# Mutating a minibinder against a Cystobacterineae double-CXXCG motif protein

The surface this binder covered on the double-CXXCG motif protein from Cystobacterineae was a patchwork of short strands and loops, with polar, charged and nonpolar side chains close together. The binder was a 70-residue miniprotein, and each step mutated the best design so far. Every structure, and every gain, loss or lack of change in binding, was estimated by computation rather than measured.

Target sequence: MKQTKRSLASYFRIDEDRNEGHTGHVDGSHRWKLPGIICPACKAIWSSGSKAYPSVDLTPVASLADFEQARPEPVDEYERLCELVRPLLPQGGMLEPGARFGPIMGKAQGRFGQLVSPVPWVLLIQRDALEKLQTEGLRGLKGCRTDLRFRQRASPELLELEILPVGRVHLDCLPPHHEPPCPRCGRHGIPRPRELLLDASTLPSHLDLFRLEDYSSVIVCTQLFVDTYERLGLDGVVFHPLPTQMP

Starting binder: MKLPKTLILDHESDKMIVKVYDAEGRYFMDYRATNVKSSMTLKLSFNDAWQLLKAHAKGKLDDFDLSGFR

The predicted pose of the binder on its target:
């Protein structure tokens, strides 16, 4: 009996629609962030802004100034700051150097699609589009407030989708003989593969939208998300199939 | 108000347009996919800006994960 390790495409990467005529511009950043790190074991200086939790309000935390500036810190200081944030993190959230919290703050202008991916790791959505998708029973759609000031009179309400990190790539899409992650800071240092292959055993059965744990600039959705999006006539993004494989 | 800023990286390819500015030690990236009019400006750490400059100098920016390193 033939045993195929690859499955039919039932997951998709979400990307900005390159043929879309929308003119929208966002000039902003999340309200708070963890610093990056300088690791004494592997000597790397690193951070990542791709994990964001816009629902998290850090105002109860002492020393809010420590969460305002992007900067590298010693690993011990980074860990101290993580413990201040950890009680506020949503279920399924993961902390890493450079993680972001609170609303995107800044300015917006122009015409936006109903979904907007202004950078690969951020997905914005107009409120009425979010409500339509939720009414259809899609799971994992948490809309969070943004603090964007619009330079125009008739402006949409843009929300940021809080996209939890779940799932990993399959080892077959990574270089053979790659080094294990640093035992102190967890850095693996492997660039995102050009052709992604997902580890099917790590993918959630209860979410229709998530990001990858190991390459969180990759936002993933299910076939149900795609079918619903198309049936509702929504615009602003495109979908590219992601193959999966059992370990 | 426009703050004084210096363009320190200017990249254009068939994939994306990326510009990085230094405004008195504060770093910003303007990102836009090529042929798309929507865009976003993001604040960068010094280390993130340096990593982008390094990737650009090596001709590797199109393959670089703009959200950071792992």
């Amino acid at each position: 009996m033939k045993q195929t390790k690859r499955s039919l495409a039932s997951y998709f990467r979400i990307d900005e629609d390159r043929n879309e005529g929308h003119t929208g511009h966002v000039d902003g950043s999340h309200r708070w962030k963890l610093p990056g790190i300088i690791c004494p074991a592997c000597k790397a200086i690193w951070s990542s802004g791709s994990k964001a939790y816009p629902s998290v309000d850090l105002t109860p935390v002492a020393s809010l100034a420590d969460f305002e500036q992007a900067r590298p810190e010693p690993v011990d200081e980074y860990e101290r700051l993580c413990e201040l944030v950890r009680p506020l993190l949503p279920q399924g959230g993961m902390l890493e150097p450079g993680a972001r919290f609170g609303p995107i703050m800044g300015k917006a202008q122009g015409r936006f699609g109903q979904l907007v991916s202004p950078v690969p790791w951020v997905l914005l959505i107009q409120r009425d589009a979010l409500e339509k998708l939720q009414t259809e029973g899609l799971r994992g759609l948490k809309g969070c407030r943004t603090d964007l000031r619009f330079r125009q009179r008739a402006s949409p309400e843009l929300l940021e989708l809080e996209i939890l990190p779940v799932g990993r790539v399959h080892l077959d899409c990574l270089p053979p003989h790659h080094e294990p992650p640093c035992p102190r800071c967890g850095r693996h240092g492997i660039p995102r593969p050009r052709e992604l292959l997902l580890d099917a055993s790590t993918l959630p059965s209860h979410l229709d939208l998530f990001r990858l744990e190991d390459y969180s600039s990759v936002i993933v959705c299910t076939q149900l998300f795609v079918d619903t999006y198309e049936r509702l006539g929504l615009d602003g993004v495109v979908f590219h199939p992601l193959p999966t494989q059992m370990p | 108000m426009k703050l004084p800023k210096t363009l320190i990286l200017d990249h254009e390819s068939d994939k994306m347009i990326v510009k990085v500015y230094d405004a008195e030690g504060r770093y910003f990236m303007d990102y836009r996919a090529t042929n798309v009019k929507s865009s976003m400006t993001l604040k960068l750490s010094f280390n993130d800006a340096w990593q982008l400059l390094k990737a650009h100098a090596k001709g590797k920016l199109d393959d670089f994960d703009l959200s950071g390193f792992r």

## Step 1: Ser39 to Asn and Phe69 to Ile

The binder's Ser39 sat in strand 4 and its Phe69 in a loop. Their contacts were unknown, because the starting design could not be placed reliably on the target. Predicted affinity decreased, and the start was kept. The variant's placement was also uncertain, leaving no structural explanation.

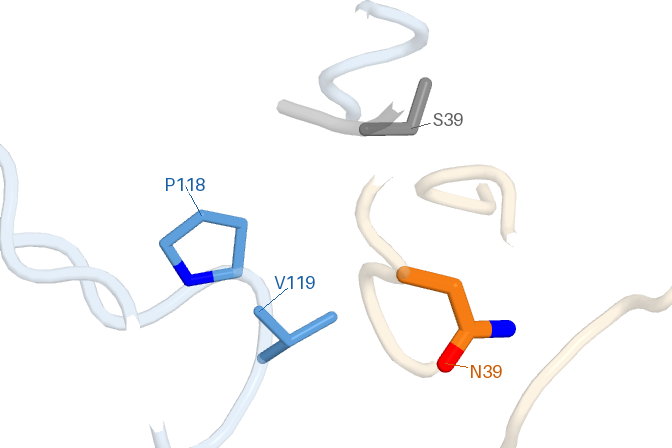
Ser39 to Asn near target Pro118 and Val119, with the old binder overlaid on the new pose, the old side chain gray, the new one orange and target residues blue. Throughout, dashed lines are the polar contacts of just the one model drawn; a bond that most other predictions lack is treated as absent in the text.

## Step 2: Gly68 to Gln

Binder Gly68, a loop residue, likewise had no known partners. Computed binding went down with glutamine, so glycine stayed. The pose remained unresolved, though the loop may have needed glycine's flexibility.

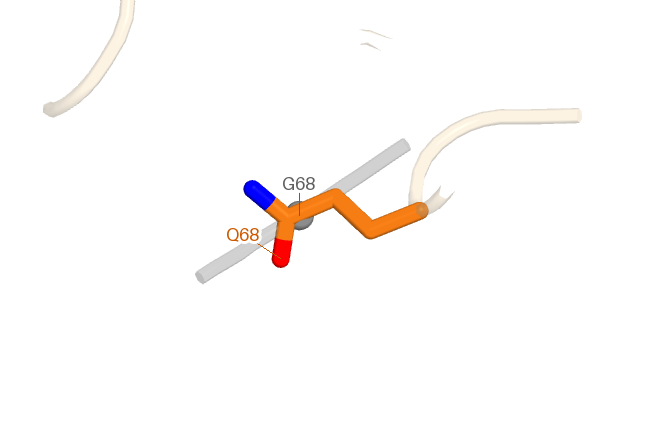
Gly68 to Gln, with the old binder overlaid on the new pose and no target residue near enough to draw.

## Step 3: Asn47 to Val

Asn47 lay in the binder's helix 1, its contacts also undefined. Valine was predicted to boost binding and was carried forward. The binder now had a well-defined pose, with Val47 nestled among target Ile45, Trp46, Ser47 and Pro72. That largely nonpolar patch probably suited valine better than an amide, which is costly to strip of water.

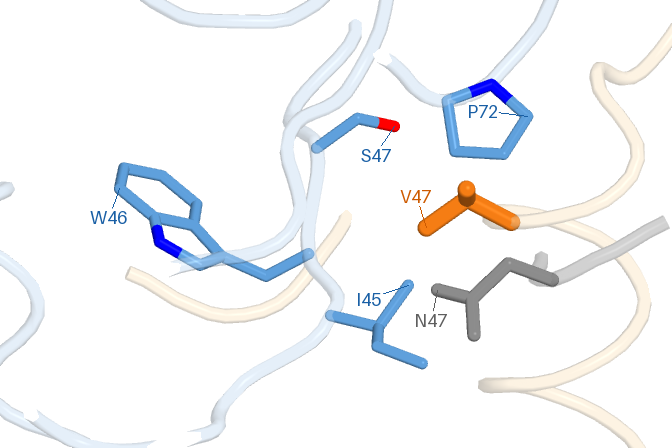
Asn47 to Val beside target Ile45, Trp46, Ser47 and Pro72.

## Step 4: Asn35 to His and Lys43 to Thr

The binder's loop residue Asn35 grazed target Arg18 and Glu20, while Lys43 in strand 4 lay against target Ser29 and made a backbone hydrogen bond to it. The variant was predicted to bind more weakly and was dropped. It had no dependable pose, and neither mutation could be blamed individually.

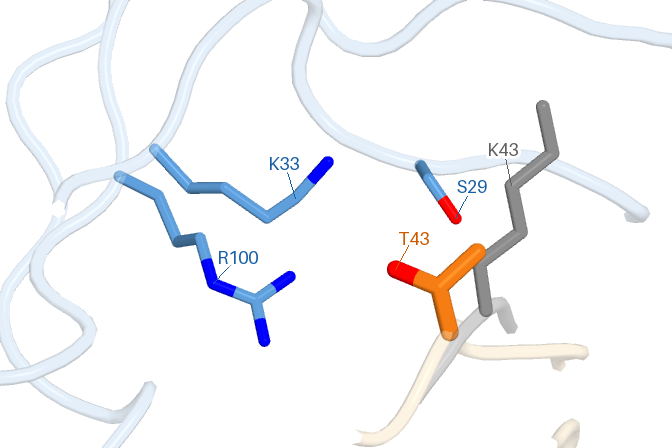
Lys43 to Thr with target Ser29, Lys33 and Arg100.

## Step 5: Asn35 to Asp and Ser67 to Val

Binder Asn35, at the fringe of target Arg18 and Glu20, changed along with Ser67 in helix 2. That serine shared a backbone hydrogen bond with target Gly49 and touched Ser50 and Trp121. Computed binding went down sharply, and both mutations were discarded. No clear pose remained. Aspartate may have repelled target Glu20, or the branched valine may have strained the helix.

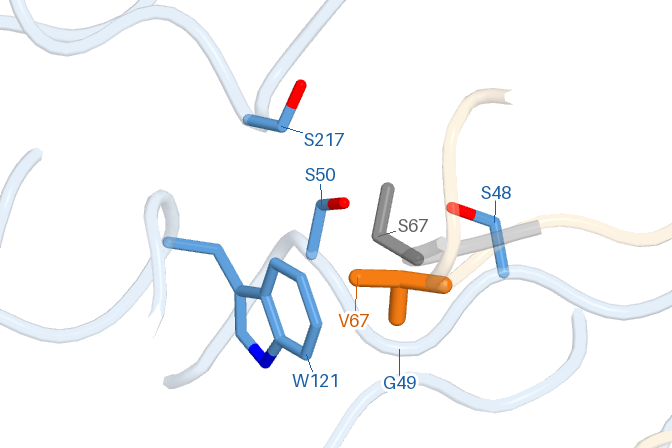
Ser67 to Val near target Gly49, Ser50 and Trp121.

## Step 6: Trp50 to Phe

Trp50 in the binder's helix 1 rested on target Ile45. Predicted affinity was essentially unchanged, and tryptophan was retained. Phenylalanine found no consistent partner, and binder Met29 lost touch with target Trp121, while binder Asp63 gained a salt bridge to target Arg194. Either these shifts balanced out or the Ile45 contact contributed little.

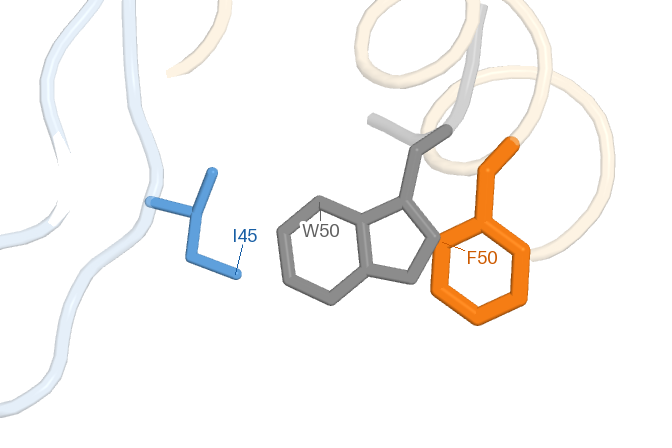
Trp50 to Phe beside target Ile45.

## Step 7: Leu42 to Met and Arg70 to Asn

Binder Leu42, in strand 4, only brushed target Gly28, Ser29, Val119 and Trp121. The binder's terminal Arg70 formed a salt bridge with target Glu96 and hydrogen bonds with His188, Gly189 and Glu213, but sat near the target's positive Lys51. The pair was predicted to boost binding greatly, and both were carried forward.

Met42 settled against target Trp121, while Asn70 touched target Trp46 and hydrogen-bonded to the Gly189 backbone. Binder Asp48 gained a salt bridge to target Lys33, and binder Ser45 left target Ala70. Methionine's flexible reach, relief of charge repulsion, or both could have been responsible.

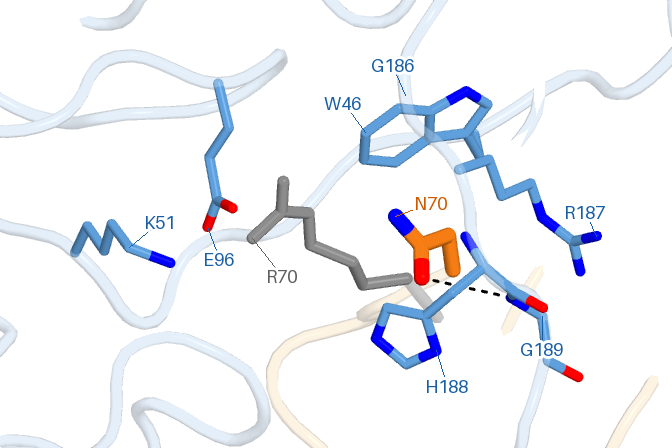
Arg70 to Asn among target Trp46, Lys51, Glu96, His188 and Gly189.

## Step 8: Met42 to Arg and Phe64 to Asp

Binder Met42 leaned on target Trp121, and Phe64 in helix 2 on target Pro191. Predicted affinity decreased steeply, so neither mutation was kept. The binder could no longer be placed reliably, plausibly because charged groups had replaced hydrophobic contacts.

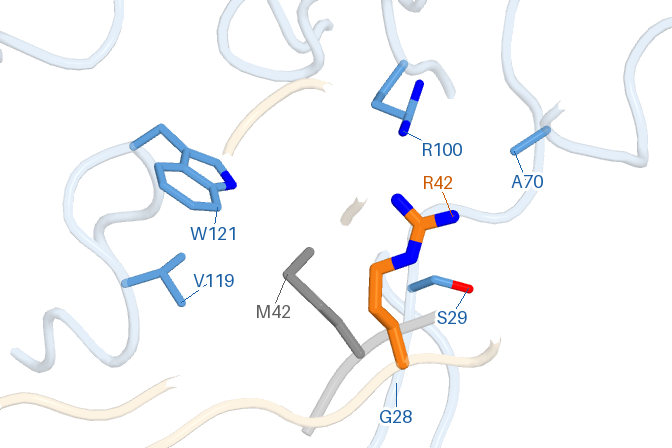
Met42 to Arg near target Arg100, Val119 and Trp121.

## Step 9: Gln51 to Phe and Phe64 to Ser

Gln51 in the binder's helix 1 touched target Trp46 and hydrogen-bonded to the Ser47 backbone, while binder Phe64 covered target Pro191. The mutations were predicted to diminish binding and were set aside.

Neither new residue held a lasting contact. Binder Ser45 regained target Ala70, but binder Asp48 lost its salt bridge to target Lys33, and binder Lys15 approached the like-charged target Arg194. Losing glutamine's hydrogen bond or the ring against proline could each have contributed.

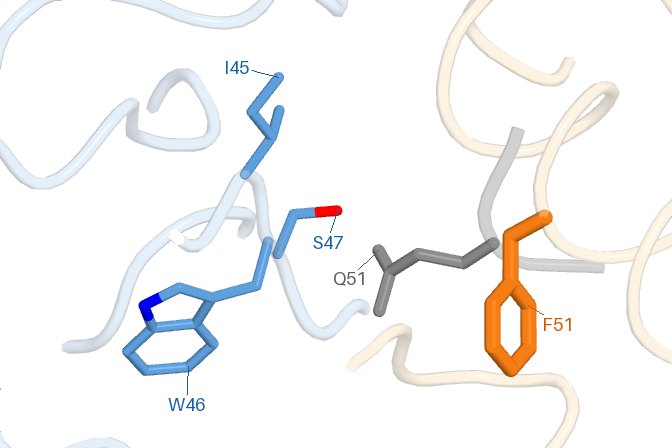
Gln51 to Phe with target Ile45, Trp46 and Ser47.

## Step 10: Met29 to Ile

From the binder's strand 3, Met29 reached target Trp121. With isoleucine the design was predicted to bind far more weakly, and methionine stayed. The pose became uncertain. Since step 6 had lost this contact without penalty, the shorter, branched side chain may also have disturbed the binder's own packing.

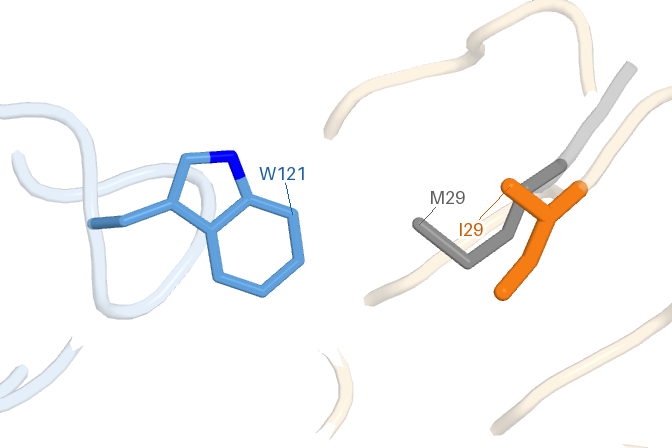
Met29 to Ile beside target Trp121.

## Step 11: Ser39 to Gln

Binder Ser39 paired its backbone with target Gly24 and Val26 and hydrogen-bonded to His25. Computed binding went down markedly, and the mutation was rejected. No trustworthy pose emerged. This close strand pairing probably favored a small hydroxyl over a larger amide, consistent with the asparagine variant in step 1.

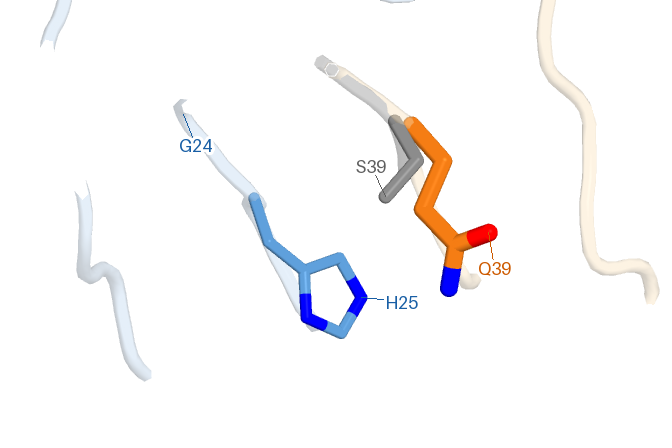
Ser39 to Gln next to target Gly24 and His25.

## Step 12: Lys37 to Tyr and Lys43 to Gly

The binder's loop residue Lys37 contacted target Thr23, and its Lys43 contacted target Ser29. A large decrease in predicted affinity followed, so both lysines stayed. The new contacts could not be assigned. Glycine may have loosened strand 4, although the bulky tyrosine could also have been at fault.

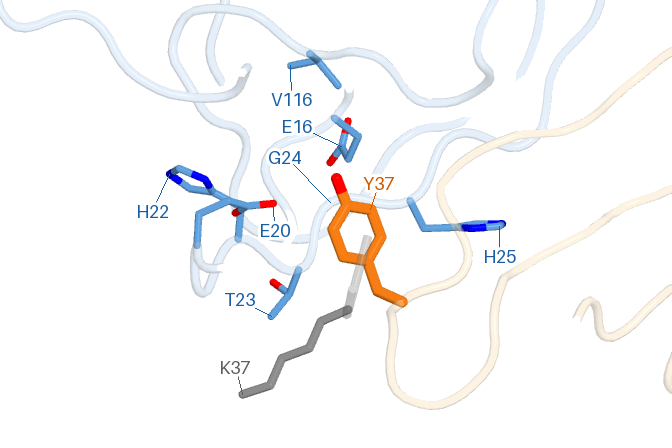
Lys37 to Tyr near target Glu16, Glu20 and Thr23, with the variant overlaid on the earlier pose.

## Step 13: Tyr31 to Phe

Tyr31 in the binder's strand 3 lay over target Val119 and Pro120. Removing its hydroxyl was predicted to diminish binding severely, and tyrosine was kept. The variant had no settled pose. The earlier contacts did not explain this, since phenylalanine retains the ring.

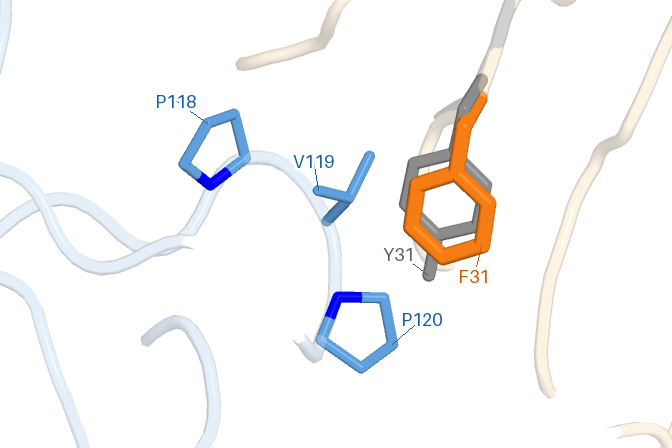
Tyr31 to Phe with target Pro118, Val119 and Pro120.

## Step 14: Met42 to Ser

Binder Met42, in contact with target Trp121, was now mutated alone. The variant was predicted to bind much more weakly and was dropped. Its placement was unreliable. Serine was probably too short and polar to cover the indole ring.

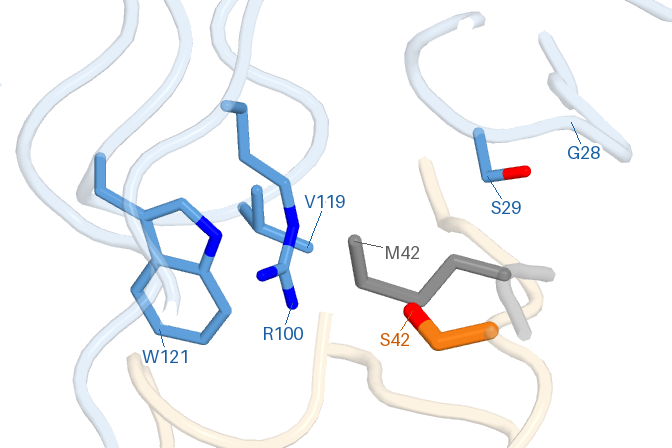
Met42 to Ser near target Gly28, Ser29, Val119 and Trp121.

## Step 15: Asp65 to Ile

Asp65 in the binder's helix 2 hydrogen-bonded to target Ser217. Computed binding went up substantially, and isoleucine was carried forward.

Ile65 lay against target Trp121, likely giving the ring a better neighbor than a carboxylate. Binder Leu66 now bonded to target Ser217 through its backbone, binder Ser67 bonded to the target's Arg192 backbone, and binder Lys37 met target Glu20. These gains apparently outweighed the contacts that binder Lys15, Thr34 and Val36 lost with target Arg18.

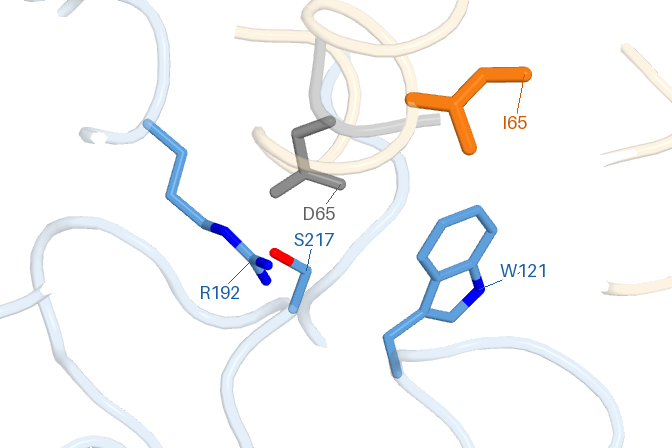
Asp65 to Ile among target Trp121, Arg192 and Ser217.

## Step 16: Thr41 to Val and Asp63 to Leu

Binder Thr41, in strand 4, hydrogen-bonded to target His25, touched Asp27 and paired with the Val26 and Gly28 backbones. Binder Asp63, in helix 2, skimmed target Pro191. Predicted affinity held about level, and the mutations were not adopted.

Val41 kept the backbone pairing and touched target His25 and Asp27, while Leu63 met target Pro191 and Arg192. Contacts around target Glu16, Arg18 and Glu20 were reshuffled. Position 41's backbone may have mattered more than its hydroxyl, unless leucine masked a loss.

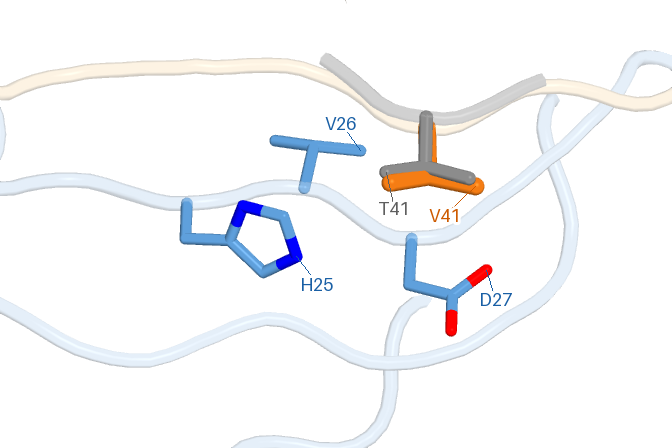
Thr41 to Val beside target His25, Val26 and Asp27.

## Step 17: Met42 to Asp and Phe69 to Met

Binder Met42 and Phe69 both touched target Trp121, with Phe69 also against target Ser48 and Gly49. Computed binding went down heavily, and the pair was discarded. No reliable pose survived. Aspartate, like arginine and serine, probably suited the nonpolar site poorly, though losing the phenyl ring may have added to the cost.

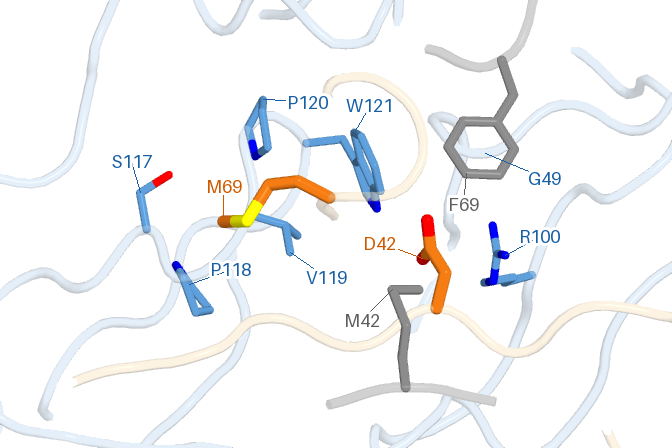
Phe69 to Met and Met42 to Asp near target Gly49, Arg100, Val119 and Trp121, with the variant overlaid on the earlier pose.

## The best design and what the target favored

The best design came from step 15 and combined Leu42 to Met, Asn47 to Val, Asp65 to Ile and Arg70 to Asn. It had a confidently modelled interface and was predicted to bind far more tightly than the start.

Final binder: MKLPKTLILDHESDKMIVKVYDAEGRYFMDYRATNVKSSMTMKLSFVDAWQLLKAHAKGKLDDFILSGFN

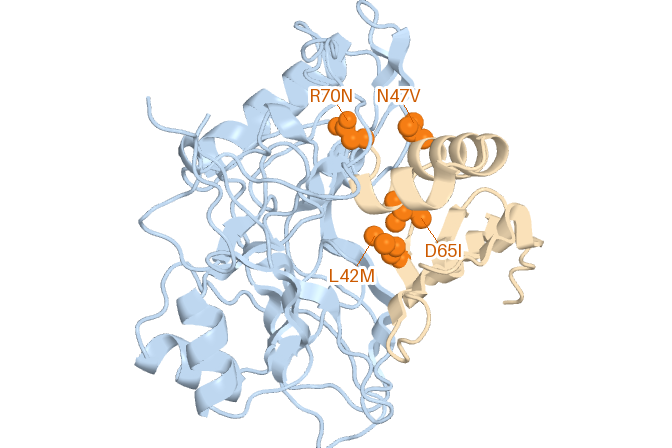
The final complex, with the target pale blue, the binder pale orange and side chains that differ from the start as orange spheres.

The predictions favored hydrophobic side chains around target Trp121, supplied by binder Met29, Met42, Ile65 and Phe69, and a compact nonpolar Val47 against target Ile45, Trp46 and Pro72. They also favored pairing strand 4 with target Gly24 to Gly28, with serine at binder position 39, and keeping binder Tyr31 over target Val119 and Pro120. Polar contacts completed the modelled interface: binder Asp48 with target Lys33 and Arg100, Gln51 with target Ser47, and Asn70 with target His188 and Gly189.

The clearest things to avoid in the binder were isoleucine at 29, phenylalanine at 31, a larger amide at 39 and a polar or charged residue at 42. Replacing Lys43, Phe64 or Phe69 was also disfavored, but that evidence came only from paired mutations.